Helical minibinder against a Sulfobacillus YubB domain

The binder covered a stretch of β-strands and adjoining loops on the YubB ferredoxin-like domain-containing protein from Sulfobacillus. This surface mixed exposed nonpolar side chains with acidic and basic ones and took in the target's C-terminus. Two helices of the 85-residue minibinder lay across it. All complexes described here were modelled, and every binding outcome was a prediction drawn from them, with nothing measured.

Target sequence: MPNWCTNTLTITGPSSLVSQWAQTMQGSSVSWPDAGDADVVPAVLPLCFHRGVPIPADIVRQGFSPAGYDWCRRHWGTKWEPREFAENVPEVSVQPDGSATAFYRFDTAWSPPLAWLHTVAAHWPALTFALEYEEPDNAVSGDALWRDGQCVRRMAF

Starting binder sequence: SDEEAEAEIERMVAELDRLYEELRALYRRLKEVKDSPDAGSPEGRREIERLKRQIKRLRAYIRRKFAALVAKLRELDARRARARQ

Structure prediction before any mutation:
Amino acid sequence: MPNWCTNTLTITGPSSLVSQWAQTMQGSSVSWPDAGDADVVPAVLPLCFHRGVPIPADIVRQGFSPAGYDWCRRHWGTKWEPREFAENVPEVSVQPDGSATAFYRFDTAWSPPLAWLHTVAAHWPALTFALEYEEPDNAVSGDALWRDGQCVRRMAF
Amino acid sequence: SDEEAEAEIERMVAELDRLYEELRALYRRLKEVKDSPDAGSPEGRREIERLKRQIKRLRAYIRRKFAALVAKLRELDARRARARQ
């Protein structure tokens, strides 16, 4: 069992783009040919790392151990898709000024998905991405912020 | 104004950075107490619990301050978008 990192992800920007982003990131992940019961994820996820940073087909064919594991750690920053989503994810709030906020709360194995966000934020420069994460058993805590497609804040300890 | 908002954002970032330094110091102190030969004594156990309560409160405060920063940035971006219309 990994130590679970709890993440709160907030996406802000024009409401149509926030909606488009949320719809784009909803989806199905890969089925690993060597998957055990602990590796099974739901067919459709409200936030799917594979949708934002796809696992190459040749990596999927090789299986999770070790190819998929190494690839996901490198390109997502964490080995598995998000799990344990809060109810009603994403929670979307639309403001009178035409901006919107989407909230996600989910767990990742061991570490936050900083590499995934780095890549995704670069493709959506009109959106702001804000992540806060913690794993209190190992004193992991931090936040990160992407604006205009670039990481502008990364605080960790 | 945008200058006032940017200055407030800078102050919020600086405060948040100071709070993380405080949190780091509390975790460092907690580790020191847990690793000491007195960790199991009544005094050591009391200090561990005091530090744990302080850490919990500070984490909650940091969460609120980060959320406030994000909200401020959203407001600034929305004002700038309307000014360009």
């Amino acid at each position: 069992m990994p130590n679970w990192c709890t993440n709160t992800l907030t996406i802000t920007g024009p409401s149509s783009l926030v909606s488009q982003w949320a719809q784009t990131m909803q989806g199905s992940s890969v089925s690993w040919p060597d998957a055990g019961d602990a590796d099974v994820v739901p067919a459709v996820l409200p936030l799917c790392f594979h949708r934002g940073v796809p696992i190459p087909a040749d990596i999927v064919r090789q299986g999770f151990s070790p190819a998929g594991y190494d690839w996901c750690r490198r390109h997502w920053g964490t080995k598995w898709e998000p799990r344990e989503f809060a109810e009603n994810v994403p929670e979307v709030s639309v403001q009178p000024d035409g901006s919107a906020t989407a909230f996600y709360r989910f767990d990742t194995a061991w570490s936050p998905p900083l590499a995934w966000l780095h890549t995704v934020a670069a493709h959506w420069p009109a959106l702001t991405f804000a992540l806060e994460y913690e794993e209190p058993d190992n004193a992991v805590s931090g936040d990160a912020l992407w604006r205009d497609g670039q990481c502008v804040r990364r605080m960790a300890f | 104004s945008d200058e006032e908002a940017e200055a407030e954002i800078e102050r919020m970032v600086a405060e948040l950075d100071r709070l993380y330094e405080e949190l780091r110091a509390l975790y460092r102190r907690l580790k020191e107490v847990k690793d000491s030969p007195d960790a199991g004594s009544p005094e050591g156990r009391r200090e561990i619990e005091r530090l744990k309560r302080q850490i919990k409160r500070l984490r909650a405060y940091i969460r609120r301050k980060f959320a406030a920063l994000v909200a401020k940035l959203r407001e600034l971006d929305a004002r700038r978008a309307r000014a360009r219309q």

A script chose the changes, all of them in the binder. Each variant was built from and compared with the incumbent, the best design up to that point, beginning with the starting sequence.

Variant 1. L16Q+Y20L altered helix 1, where L16 had grazed target R153 and Y20 had rested on target G142, D143 and M155, hydrogen bonding to D143. The variant was predicted to bind far less avidly than the incumbent and was dropped. No reliable pose emerged, so the new contacts were unknown. Losing the tyrosine's contacts or making position 16 polar could each have been responsible.

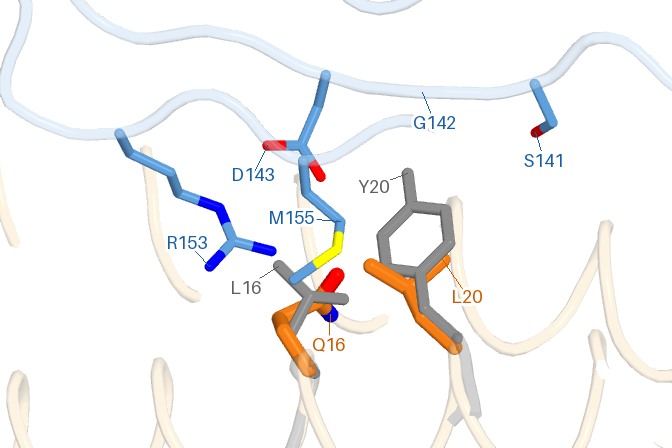
L16Q+Y20L laid onto the earlier design's pose near target D143, R153 and M155, with old side chains gray, new ones orange and target residues blue. Throughout, dashed lines are the polar contacts of just the one model drawn; a bond that most other predictions lack is treated as absent in the text.

Variant 2. D17M+D77H replaced an aspartate on each helix. D17 had formed a salt bridge with target R153 and touched M155, while D77 had paired with target R147. The changes were expected to weaken binding greatly and were not kept. The binder could not be placed with confidence. Removing the partners of both target arginines was a plausible cause, although their separate importance was unresolved.

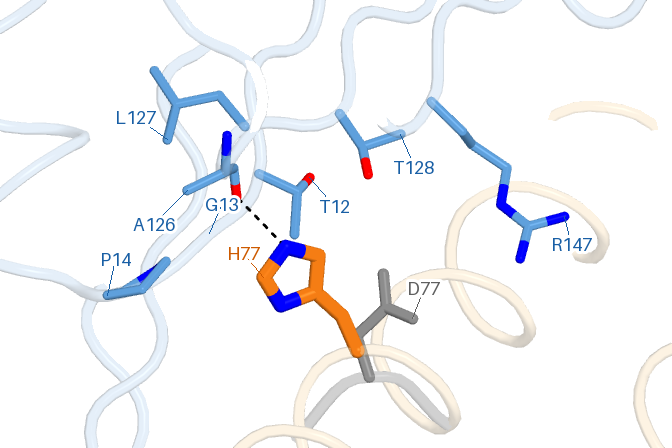
D77H beside target P14, T128 and R147.

Variant 3. E21R+Y27V changed helix 1 at E21, which had no lasting target contact, and Y27, which had lain against target A139 and F157. Predicted affinity was similar to that of the incumbent, which stayed. R21 also remained free of the target, V27 only brushed target N138 and A139, and binder Y20 gained a hydrogen bond to the backbone of target G142. The ring at position 27 appeared dispensable in this setting.

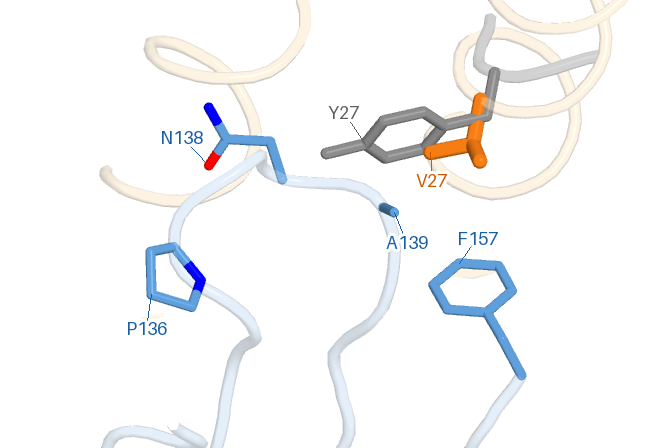
Y27V near target N138, A139 and F157.

Variant 4. E21R+R59D reversed two charges. E21 had made no steady contact, whereas R59 on helix 2 had touched target P136 and formed a salt bridge with E134. The variant was predicted to bind about as well as the incumbent and was not adopted. D59 sat near the like charge of target E134, but binder R63 gained a salt bridge with target E132, which may have offset the repulsion.

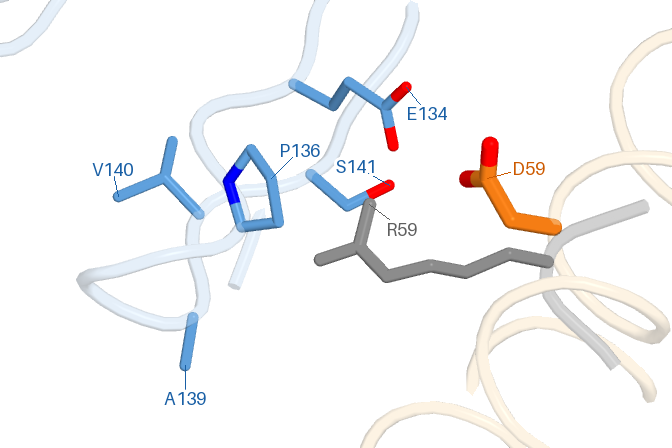
R59D near target E134 and P136.

Variant 5. F66S+V70Y changed the middle of helix 2, where F66 had covered target A130, L131, E132 and D143, and V70 had touched target A130. Modelling suggested much weaker binding, and the incumbent stood. The pose shifted, leaving S66 without a steady contact and Y70 against target L145. Together the changes probably removed the nonpolar fit that had seated this helix on the strands.

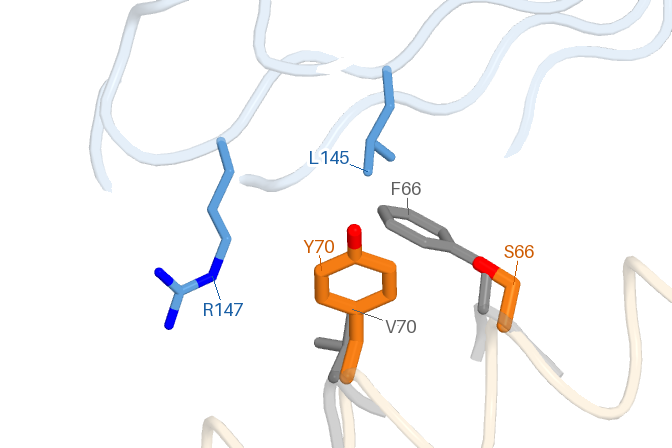
F66S+V70Y near target L145 and R147, with the old binder laid onto the new pose.

Variant 6. F66Y+A78S added a hydroxyl to both F66, which had sat over target A130 to E132 and D143, and A78, which had touched target D97. Computed affinity was far lower than the incumbent's, and the variant was discarded. There was no trustworthy pose to inspect. Burying a tyrosine hydroxyl without a partner can be costly, but a contribution from the serine could not be excluded.

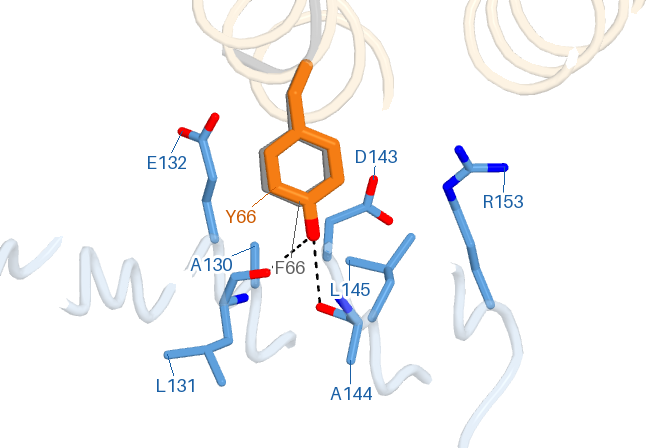
F66Y among target A130, L131, E132 and D143.

Variant 7. Y20A+A81R shortened the helix 1 residue that had contacted target G142, D143 and M155, and lengthened a helix 2 residue with no steady contact. The variant was predicted to bind more avidly and became the incumbent. A20 nestled against target M155 and F157, R81 reached target P14, and binder I62 gained contact with target F157, while contacts with target L131 and L145 lapsed. Alanine may have let the target's C-terminus settle closer while arginine extended the interface, but neither change was tested alone.

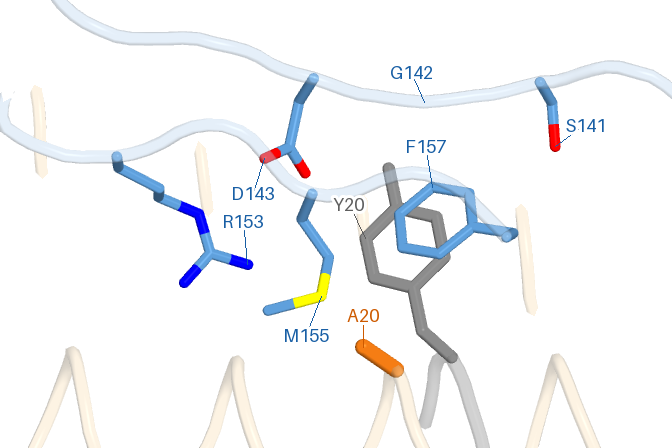
Y20A beside target G142, D143, M155 and F157.

Variant 8. R74H+A78Q altered the later part of helix 2. R74 had lain along target T12, Q95 and S99, with a hydrogen bond to S99 and a salt bridge to D97, and A78 had also touched target D97. The pair was expected to weaken binding and was dropped. H74 kept the T12 contact and S99 bond, and Q78 hydrogen bonded to target D97. That neutral bond perhaps did not replace the arginine's charge and reach.

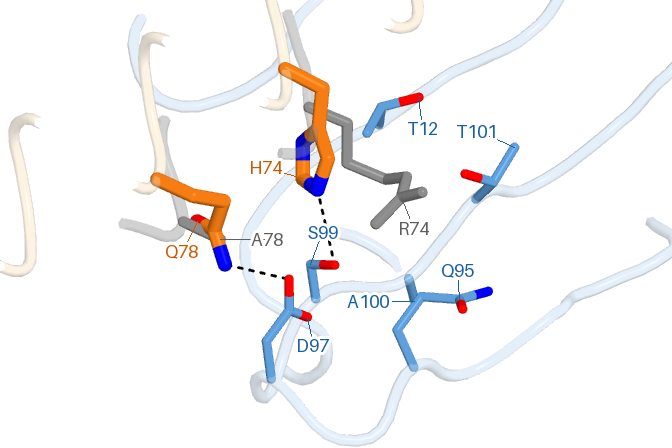
R74H+A78Q near target T12, Q95, D97 and S99.

Variant 9. V13G+R81A trimmed V13, which had only skimmed target R153, and R81, which had leaned on target P14. Predicted affinity was lower, so the incumbent remained. G13 still skimmed the same arginine, A81 had no steady contact, and binder A20 lost target M155. The missing proline contact and glycine's tendency to destabilize helices were both reasonable explanations.

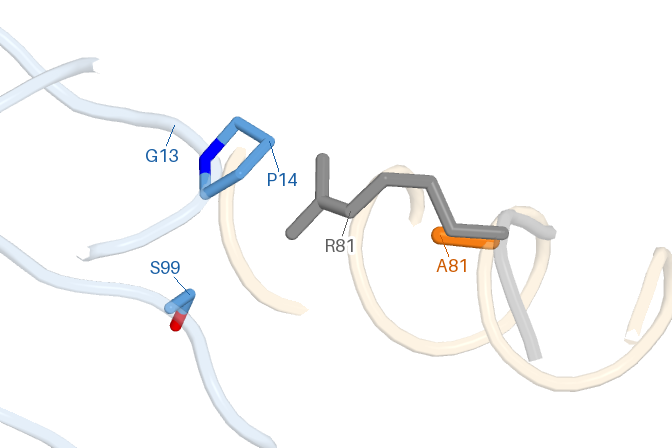
R81A near target G13, P14 and S99.

Variant 10. F66W+A78P changed the ring lying on target A130, E132 and D143 and the alanine beside target D97. The variant was predicted to bind far less avidly than the incumbent and was set aside. W66 spread onto target A144 and L145, but P78 made no steady contact, binder V70 left target A130, and binder R74 left target S99. The bulkier ring may have lifted helix 2, or proline may have distorted it.

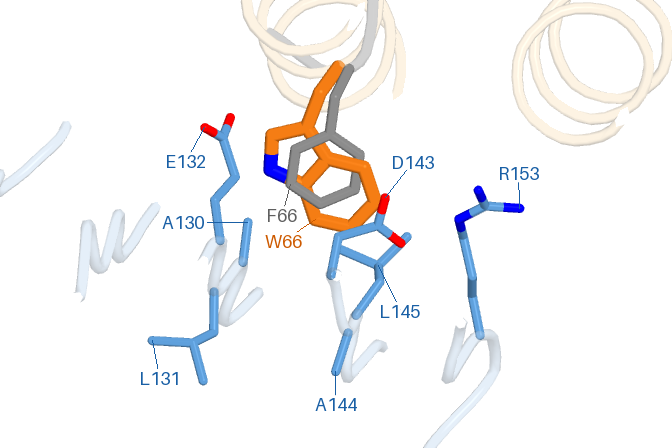
F66W among target A130, E132, D143, A144 and L145.

Variant 11. L23M+R74K made conservative swaps at L23, which had touched target F157, and R74, which had engaged target T12, Q95, D97 and S99. The prediction was weaker binding, and neither change was kept. M23 still met target F157, while K74 touched target T12 and hydrogen bonded to T101 without the D97 salt bridge. Binder A78 and R81 also lost their contacts, suggesting that positive charge alone did not hold this end of the helix in place.

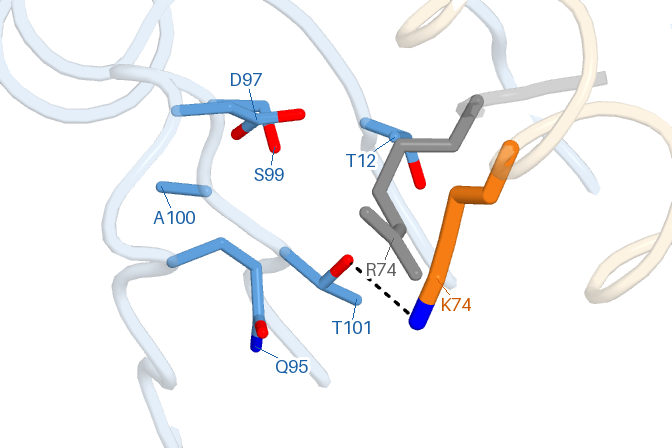
R74K near target T12, D97, S99 and T101.

Variant 12. V70L+D77W enlarged V70, which had sat on target A130, and D77, the salt bridge partner of target R147. Modelled affinity fell far below the incumbent's, and the variant was dropped. L70 kept its alanine contact, whereas W77 lay against target G13, P14, G98 and S99, and binder R74 lost target Q95 and S99. Tryptophan probably crowded that arginine as well as removing a charge pair, though the leucine may have contributed.

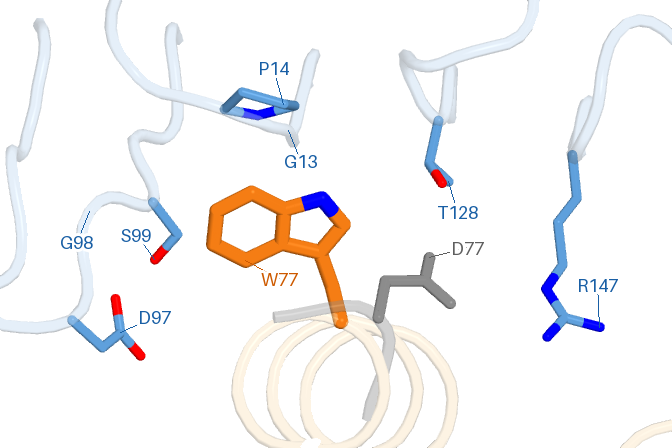
D77W near target G13, P14, G98, S99 and R147.

Variant 13. A20H+R81A changed the alanine against target M155 and F157 and the arginine against target P14. The variant was expected to bind less avidly than the incumbent and was not retained. H20 kept both contacts and added a hydrogen bond to target D143, but binder I62 lost target F157 and A81 had no steady partner. Added bulk at position 20 or lost reach at position 81 could have outweighed the new bond.

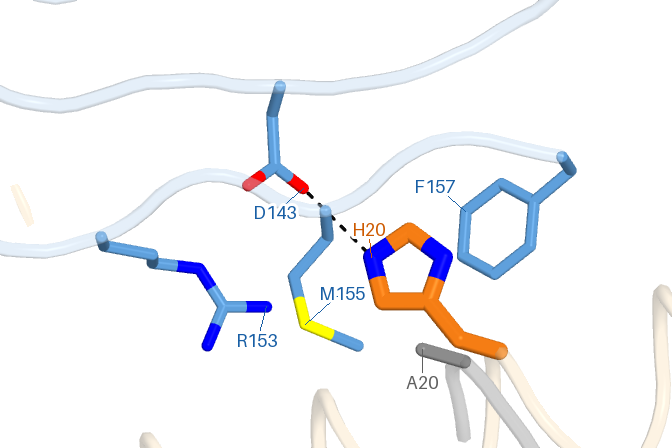
A20H beside target D143, M155 and F157.

Variant 14. L16W+I62F placed aromatic rings at L16, which had lightly touched target R153, and I62, which had contacted target F157. The changes were predicted to weaken binding sharply, and the incumbent stayed. W16 lay against target R153 and M155, and F62 against target D143 and F157. These added contacts did not explain the result, although strain between the binder's helices was one possibility.

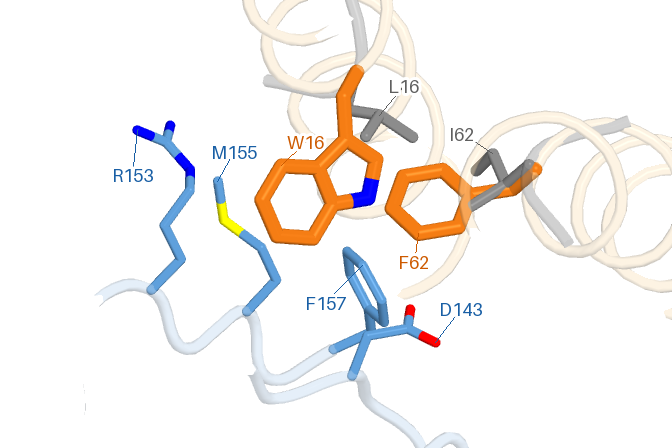
L16W+I62F near target D143, R153, M155 and F157.

Variant 15. V70F+R81A changed the binder residues resting on target A130 and P14, respectively. Predicted affinity was far lower than the incumbent's, and the variant was discarded. F70 spread over target T10, T12, T128, A130 and L145, but binder R74 lost target Q95 and S99, and A81 made no steady contact. Every variant that enlarged position 70 fared much worse, suggesting limited room there, although each carried a second change.

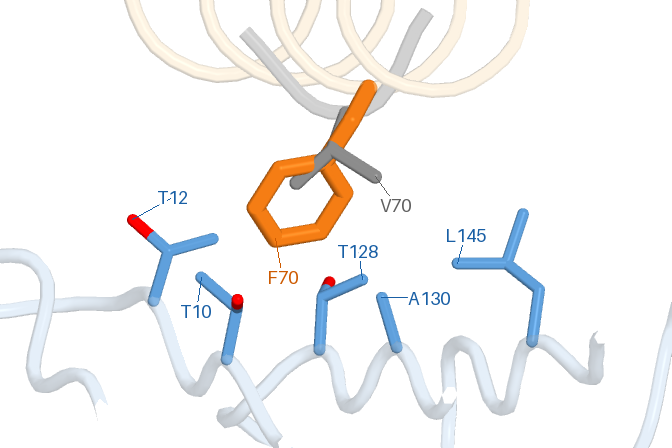
V70F among target T10, T12, T128, A130 and L145.

Variant 16. R59T+F66L replaced R59, which in this incumbent had hydrogen bonded to the backbone of target Y133, and F66, which had covered target A130, E132 and D143. The variant was predicted to bind less avidly and was dropped. T59 had no lasting contact, and L66 kept only target E132 and D143. Binder V70 also lost target A130, so leucine seemed to fill this patch less well than phenylalanine, though the lost backbone bond may also have mattered.

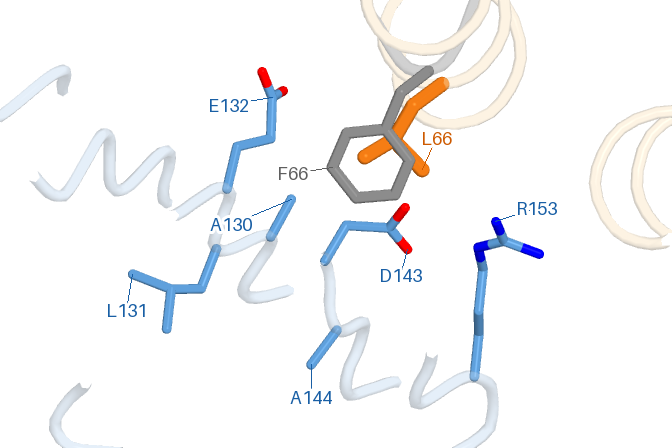
F66L near target A130, E132 and D143.

Variant 17. L23F+Y27K changed successive turns of helix 1, where L23 had touched target F157 and Y27 had rested on target A139 and F157. The pair was predicted to strengthen binding, and the variant became the incumbent. F23 contacted target N138 and F157, and K27 hydrogen bonded to the backbone of both. Binder R59 and R63 gained salt bridges with target E132 and E134, respectively, and binder F66 regained target L131. An aromatic neighbour and an amine plausibly suited the target's terminal phenylalanine, but their contributions were not separated.

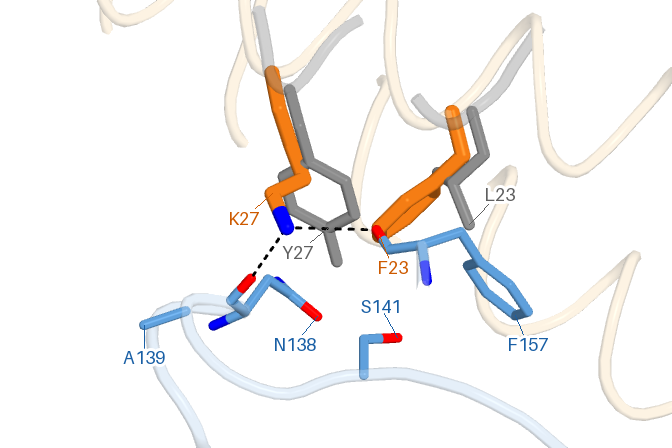
L23F+Y27K near target N138, A139 and F157.

Variant 18. A20D+R81M changed A20, which had touched target F157, and R81, which had touched target P14. Computed affinity was lower, and the incumbent was kept. In a shifted pose, D20 paired with target R153 and touched M155, while M81 contacted target P14, D97, G98 and S99. Binder D17 lost its bridge to target R153, and binder R24 lost target A156 and F157. The new aspartate apparently took over an existing partner at the expense of other helix 1 contacts.

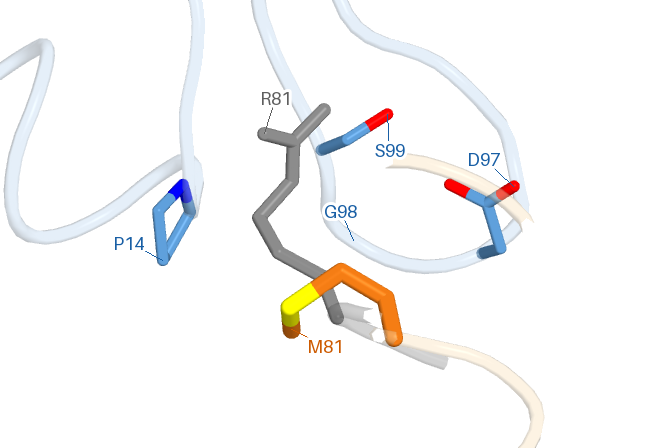
R81M near target P14, D97, G98 and S99, with the old binder laid onto the new pose.

The best design overall was variant 17, which carried Y20A+L23F+Y27K+A81R. It was predicted to bind far better than the starting design, and its interface was modelled with confidence.

Final binder sequence: SDEEAEAEIERMVAELDRLAEEFRALKRRLKEVKDSPDAGSPEGRREIERLKRQIKRLRAYIRRKFAALVAKLRELDARRRRARQ

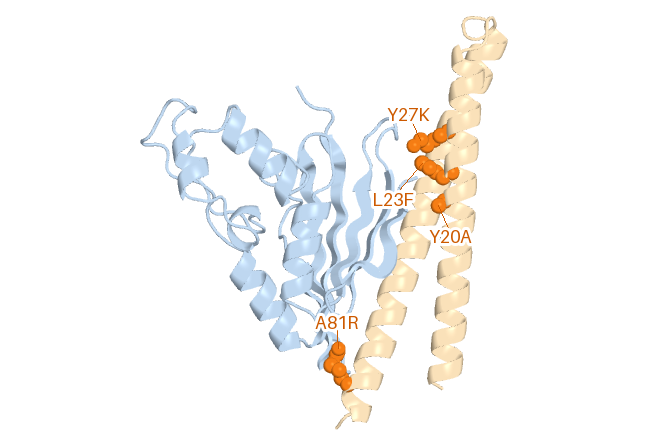
The whole final complex, with the target pale blue, the binder pale orange and the side chains of Y20A+L23F+Y27K+A81R as orange spheres.

Because changes came in pairs, the preferences at single positions remained inferences. In the middle of the interface, the predictions favored phenylalanine at binder position 66, over target A130 to E132 and D143, with a compact valine at 70. Around target F157, they favored a small residue at binder position 20, an aromatic ring at 23 and isoleucine at 62, with binder R24 and K27 donating hydrogen bonds to the target backbone.

Around these patches, the favored design matched charges: binder D17 with target R153, binder D77 with target R147, and binder R59 and R63 with target E132 and E134, although position 59 tolerated a reversal in one variant. Long arginines were preferred at binder position 74, along target T12, Q95 and S99, and at 81, against target P14.

The predictions went against variants that replaced binder F66 or R74, enlarged V70, removed the aspartates facing target arginines, put large rings at both 16 and 62, or introduced glycine or proline into a helix. Extra contacts from a bulky side chain were a poor guide to predicted affinity, especially when neighbouring residues lost theirs.